Biochemist: The target is a bacterial Lin1244/Lin1753-like N-terminal domain-containing protein.

Target sequence: MIKKKIIDKERIRRIDGGFAFIPHRFLTGGFVNDLSPDQLLLYFFLILAADRFGLSFYSYDKICTLLEMSLDQYVEARCALIKKELIAFDGTLFQVLALPQPPKKSNHQQPHPLDQIAQNMFKEVAS

Starting minibinder: GLSFEELFRELKSRGPRNALFAMLDLMEEFAEEYKRTGDKETFEEFLKEAMKMLREFLEELKRS

Modelled complex:
Amino acid sequence: MIKKKIIDKERIRRIDGGFAFIPHRFLTGGFVNDLSPDQLLLYFFLILAADRFGLSFYSYDKICTLLEMSLDQYVEARCALIKKELIAFDGTLFQVLALPQPPKKSNHQQPHPLDQIAQNMFKEVAS
Amino acid sequence: GLSFEELFRELKSRGPRNALFAMLDLMEEFAEEYKRTGDKETFEEFLKEAMKMLREFLEELKRS
Repeated sequence: MIKKKIIDKERIRRIDGGFAFIPHRFLTGGFVNDLSPDQLLLYFFLILAADRFGLSFYSYDKICTLLEMSLDQYVEARCALIKKELIAFDGTLFQVLALPQPPKKSNHQQPHPLDQIAQNMFKEVAS
Repeated sequence: GLSFEELFRELKSRGPRNALFAMLDLMEEFAEEYKRTGDKETFEEFLKEAMKMLREFLEELKRS
């Protein structure tokens, strides 16, 4: 029996209520442009499979079957997501990490109009 | 209610961008149901179909 543990204590994802949640900021904040379709598919799958702390377990056979990826495609996507600090993997468990800071290196604390627009879009889709 | 196949057909008729957002919301609802019930098989059957659709939409978005 696999026991879940936090892999990266500094990058714990925060979701109220323990529900799976695809961050709207990820979709609208330019992160999609940096990832291939395979990388996005793996990332979205791990978000959906994860508990409220971002933890999940799936064997490579199951992931490759569910996502229709070859082993090479899966390994490459996994490595890319780890390299970009979107997930951690310890050989058994996945952890979806808190999103890294936006590409802007300065003035990231200032409100961004796109963040407000994304927030409004998210409310409308939820209805 | 609507079956999964009817919902899937409805999502495709909305066009790529609107369908992507609606599909991700639907996938989140199925994931929440799985975590509530433990019905992993239903979740994984849904995921297999949904991920095919999602791949197509992501490839379309990357082309534009």

Structural biologist: All structures and binding outcomes here are computed predictions, not assay measurements.

Biochemist: In binder helix 3, E44 and R55 form salt bridges with target K62 and D38 respectively, while K48 grazes the target. Do E44P, K48R and R55L strengthen binding?

Structural biologist: No, predicted binding gets far weaker, and no reliable pose emerges. Losing both bridging charges probably hurts, and proline may distort the helix.

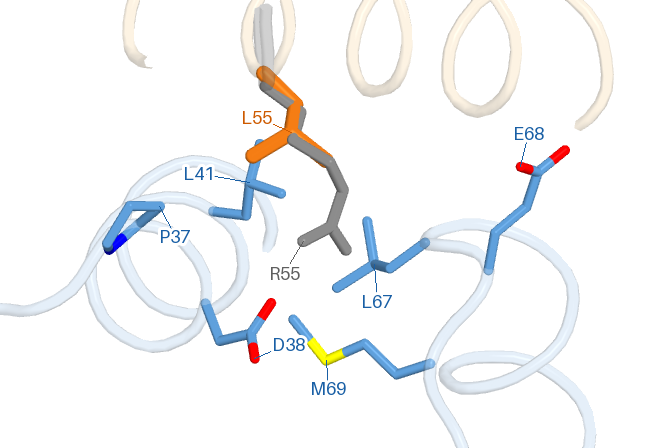
R55L overlaid on the baseline pose near target D38 and L67, with the old side chain gray, the new orange and target residues blue. The close-ups each come from a single predicted structure, whose polar contacts are dashed; some don't hold up in repeat predictions, and the text doesn't count them.

Biochemist: Binder E28, in helix 2, rests against target F21, and L54, in helix 3, against target L41 and F44. Do E28Y, L54Y and R55K weaken or strengthen binding?

Structural biologist: They weaken it greatly in the prediction, leaving the pose uncertain. The tyrosines may crowd the interface, and lysine keeps arginine's charge but offers fewer hydrogen bonds.

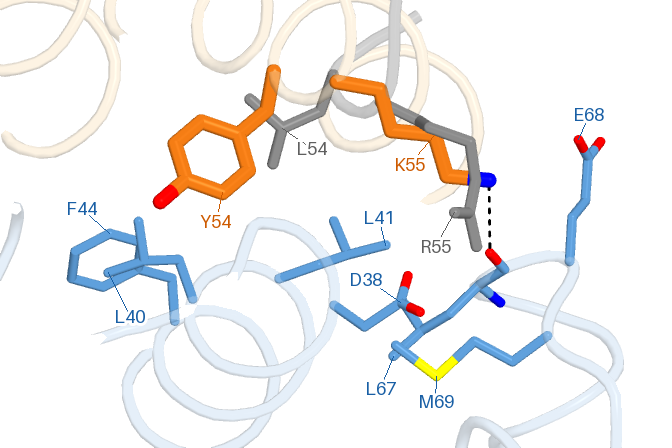
R55K and L54Y near target D38, L41 and F44.

Biochemist: Binder F21, in helix 2, touches target L27, and L58, in helix 3, touches target L40 and F44. Verdict on F21W, R55V and L58Y?

Structural biologist: Strongly detrimental, as modelled, with no dependable pose. Valine cannot pair with target D38, and the larger rings may fit poorly.

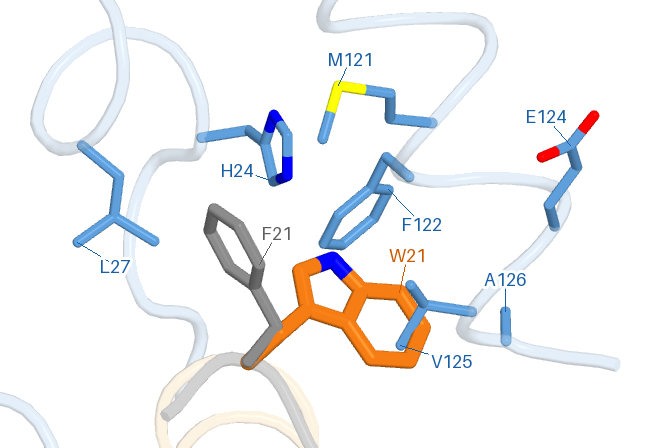
F21W overlaid on the baseline pose near target L27 and M121.

Biochemist: Binder L24, in helix 2, nestles against target I22, L27 and F44. How does the L24V, E28Y, R55I variant fare against the baseline?

Structural biologist: Its predicted binding is far worse, and its placement unclear. Besides the missing arginine, valine may underfill that hydrophobic patch.

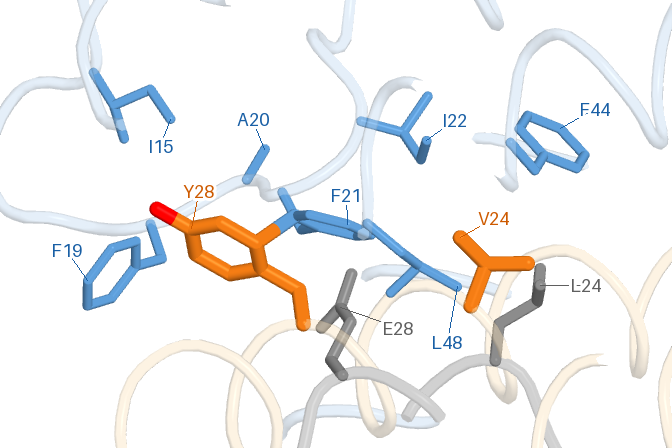
E28Y and L24V near target F21, I22 and F44.

Biochemist: In helix 3, binder M51 contacts target L41, F45 and L67, and K52 pairs with target E68. What's the likely effect of K48G, M51R and K52M?

Structural biologist: Likely a large loss in binding, with no convincing pose predicted. Arginine may bring charge into a greasy pocket, while glycine could loosen the helix and M52 cannot form a salt bridge.

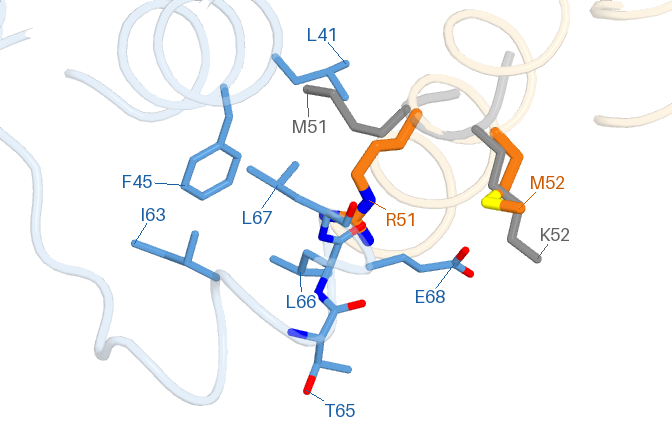
M51R and K52M overlaid on the baseline pose near target F45, L67 and E68.

Biochemist: Binder E32, in helix 2, has no regular partner. Do E32I, K48L and R55L tighten the binder's hold?

Structural biologist: No, the computed hold is far weaker and the pose unresolved. Suspicion again falls on replacing R55, which also hydrogen-bonds to the backbone of target L67.

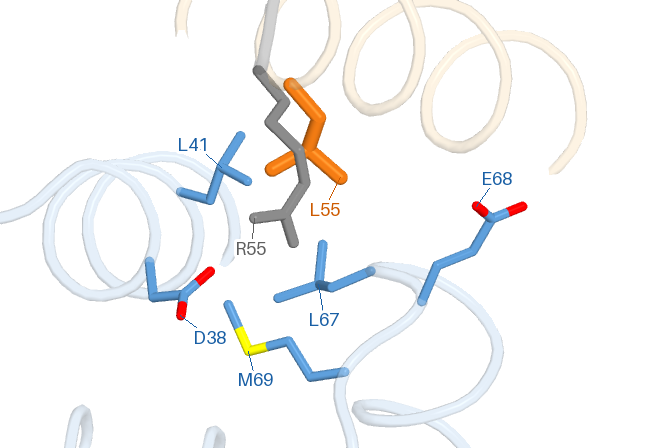
R55L overlaid on the baseline pose near target D38, L41 and L67.

Biochemist: Binder K35, in helix 2, hydrogen-bonds to the backbone of target L48 and A50. Do L24Q, E32H and K35H weaken or strengthen binding?

Structural biologist: They weaken predicted binding. Q24 only skims target A20 and L27, and neither histidine finds a lasting contact. Lost hydrophobic packing and backbone bonds could both contribute.

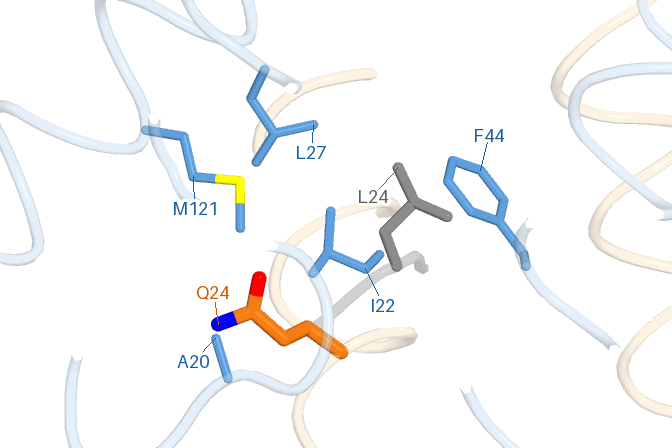
L24Q near target A20, I22, L27 and F44.

Biochemist: Verdict on L24V, K35S and E44K, at that same hydrophobic patch, those backbone bonds and the bridge to target K62?

Structural biologist: Very detrimental in the prediction, with no trustworthy pose. K44 may repel target K62, and valine and serine may be too short for the old contacts.

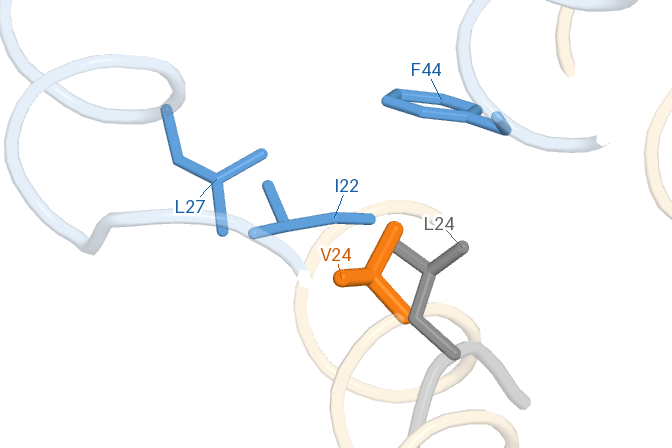
L24V near target I22, L27 and F44.

Biochemist: Binder F8, in helix 1, and D25, in helix 2, lack stable contacts, while M27 leans on target L48. How does the F8Y, D25E, M27F variant compare?

Structural biologist: It is predicted to fare better and becomes the baseline. F27 keeps the contact with target L48, E25 grazes target H112, Y8 stays unengaged, and binder F43 now meets target A49. A rigid ring at 27 may pack better, though its contribution isn't isolated.

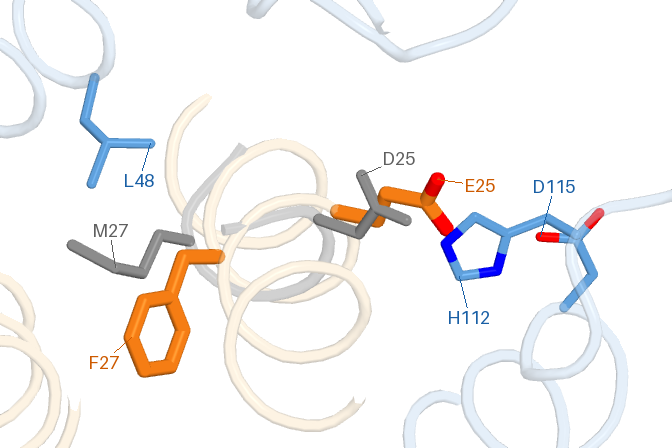
D25E and M27F near target L48 and H112, with the old binder overlaid on the new pose.

Biochemist: Binder E28 now touches target F21, I22 and L48 and bonds to the I22 backbone. Binder L58 meets target L40, L41 and F44, while nearby E56 has no partner. What's the likely effect of E28Q, E56K and L58I?

Structural biologist: A predicted gain, so this becomes the baseline. Q28 keeps only target L48, I58 adds target P37, and K56 stays free. Binder L11, R17 and F21 gain target M121, N33 and I22 respectively. Removing a charge beside hydrophobic residues may help the binder settle.

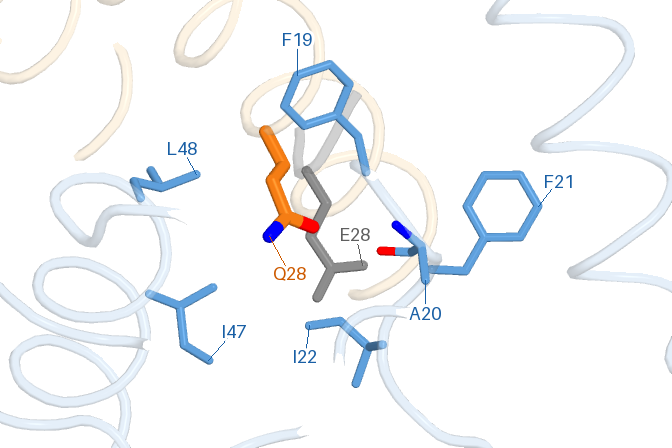
E28Q near target F21, I22 and L48.

Biochemist: Binder F21 now sits among target I22, F26, L27, V32 and F44, while E49 and E60, in helix 3, lack partners. Do F21E, E49G and E60A strengthen binding?

Structural biologist: No, modelled binding gets weaker. E21 retains only target L27, and helix 1 loses target M121, despite some new contacts from helix 3. A carboxylate probably suits this nonpolar cluster poorly.

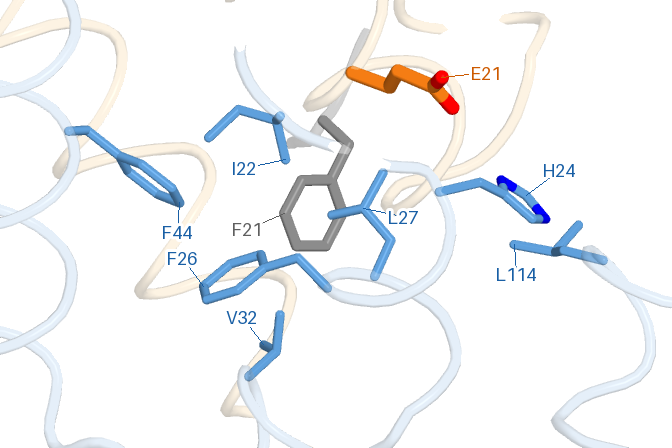
F21E near target I22, F26, L27, V32 and F44.

Biochemist: Binder L26, in helix 2, contacts target F122 and V125, K48 meets target L66, and L54 meets target F44. Do L26V, K48L and L54I weaken or strengthen binding?

Structural biologist: They are predicted to weaken it. Binder L48 and I54 keep those partners, but V26 disengages and helix 1 loses target M121. Valine's shorter reach is a plausible cause.

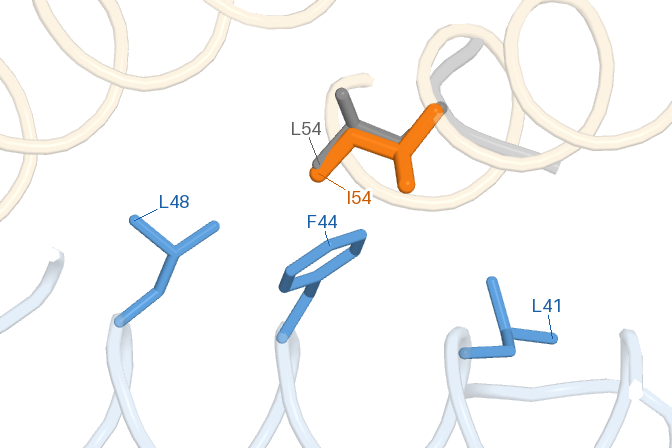
L54I near target L41, F44 and L48, with the old binder overlaid on the new pose.

Biochemist: Binder E25 lies against target F21, I22 and F122, while A31, in helix 2, and F43, in helix 3, brush target L48. Verdict on E25D, A31L and F43L?

Structural biologist: Strongly detrimental, as computed. The pose shifts: L31 meets target L48, but D25 only skims the loop around target F19, and contacts with target M121 and F122 are lost. Aspartate may be too short here, or L31 may push the binder aside.

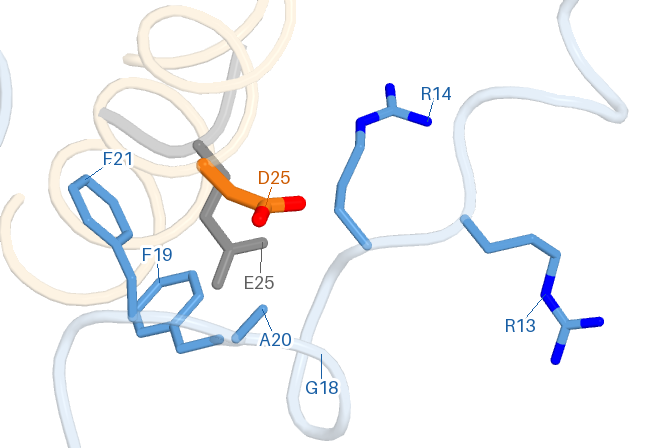
E25D near target F19, A20 and F21, with the old binder overlaid on the new pose.

Biochemist: Binder L11, in helix 1, touches target M121, and L24 now touches target I22, F44 and L48. How does the L11F, L24F, L26A variant fare?

Structural biologist: Worse, by prediction. F24 trades target I22 for I47, while F11 and A26 lose contact. That probably loosens the hold on the target's C-terminal helix.

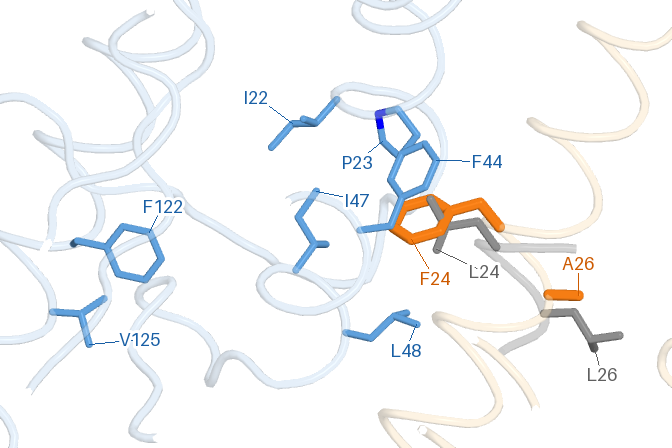
L24F and L26A near target F44, I47, F122 and V125.

Biochemist: Binder R17, in helix 2, hydrogen-bonds to target N33. In helix 3, binder L47 touches target L48, and binder K62 bonds to the backbone of target V32 and L35. What's the likely effect of R17F, L47F and K62I?

Structural biologist: A large predicted loss, with a shifted pose. F17 meets target L27, I62 meets target P37, and F47 spreads onto target F45 and A49. That packing apparently cannot offset the lost hydrogen bonds and contacts with target M121.

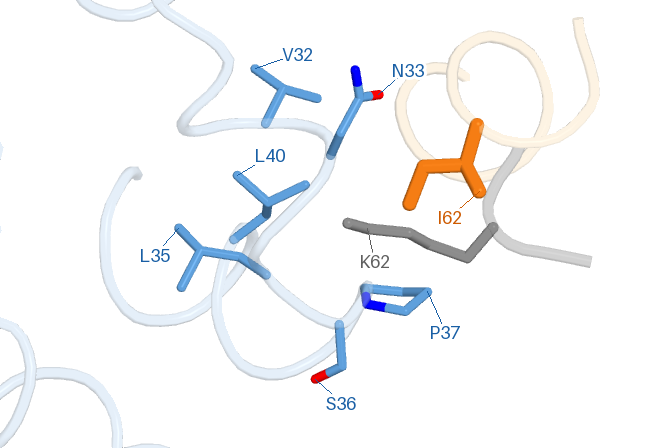
K62I near target V32, L35 and P37.

Biochemist: Binder N18, in helix 2, grazes target L27 and L114, and K52 now only brushes target E68. Do L11T, N18K and K52R strengthen binding?

Structural biologist: No, expected binding gets weaker. R52 forms a salt bridge with target E68, but T11 and K18 make no lasting contact. Lost packing against target M121 and F122 may outweigh the bridge.

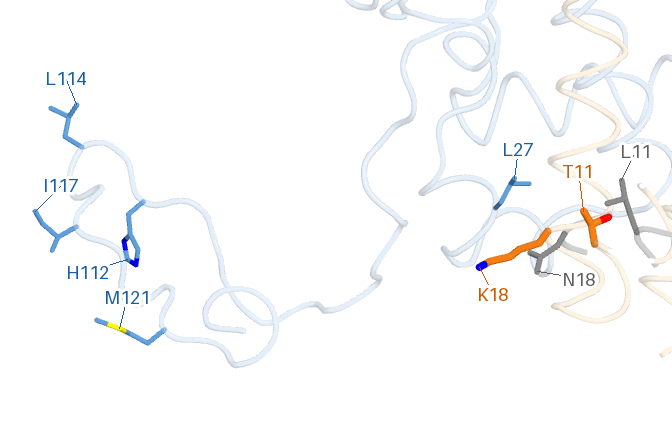
L11T and N18K near target L27, L114 and M121.

Biochemist: Binder A22, in helix 2, skims target L114, F43 skims target L48, A49 and Y58, and E44 still pairs with target K62. Do A22G, F43N and E44R weaken or strengthen binding?

Structural biologist: They weaken predicted binding sharply. G22 loses contact, N43 only grazes target Y58, and R44 puts a positive charge beside target K62. Repulsion probably contributes, and glycine and asparagine may destabilize their helices.

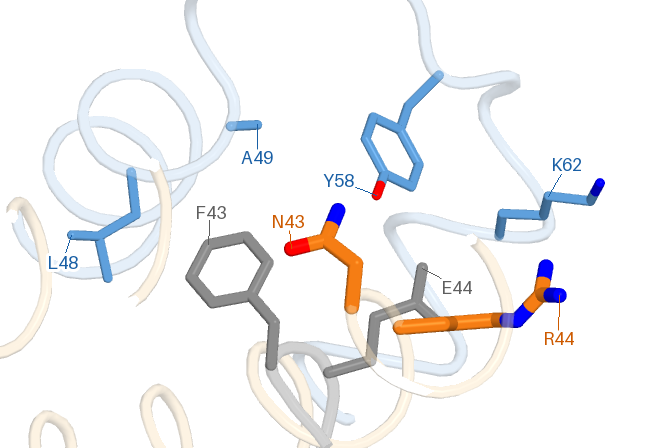
E44R and F43N near target Y58 and K62.

Biochemist: Which design is best overall?

Structural biologist: The one carrying F8Y, D25E, M27F, E28Q, E56K and L58I, which is predicted to bind far better than the start.

Final sequence: GLSFEELYRELKSRGPRNALFAMLELFQEFAEEYKRTGDKETFEEFLKEAMKMLRKFIEELKRS

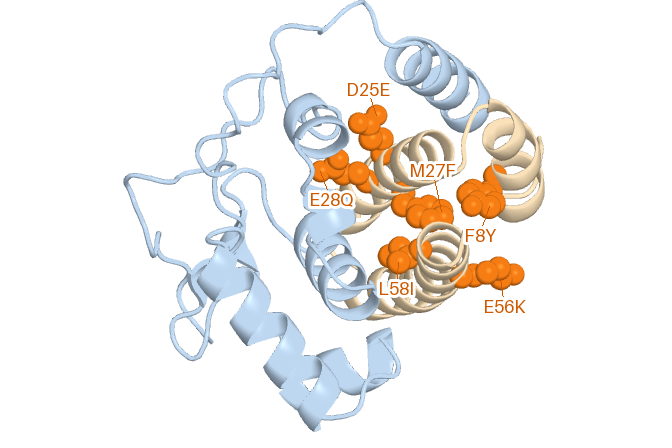
The final complex, with the target pale blue, the binder pale orange and side chains that differ from the start as orange spheres.

Biochemist: What does this target want from a binder?

Structural biologist: The predictions favor a broad hydrophobic face. Binder F21, L24 and F27 supply aromatic and aliphatic packing across target I22, L27, F44 and L48, while M51, L54 and I58 cover the patch around target L41 and F44. Leucines at binder 7, 11 and 26 reach the target helix bearing M121, F122 and V125. Glutamate at 25 and neutral glutamine at 28 appear to suit the edge of this face.

Around it, they favor specific polar partners: an acid at binder 44 for target K62, arginines at 55 and 17 for target D38 and N33, and lysines at 35 and 62 for the target backbone.

Because the substitutions come in groups, each preference is an inference. Still, the predictions argue against replacing R55, even with lysine, putting positive charge at 44, placing polar or charged side chains at 21, 24 or 51, and shortening the leucines at 11, 24 or 26.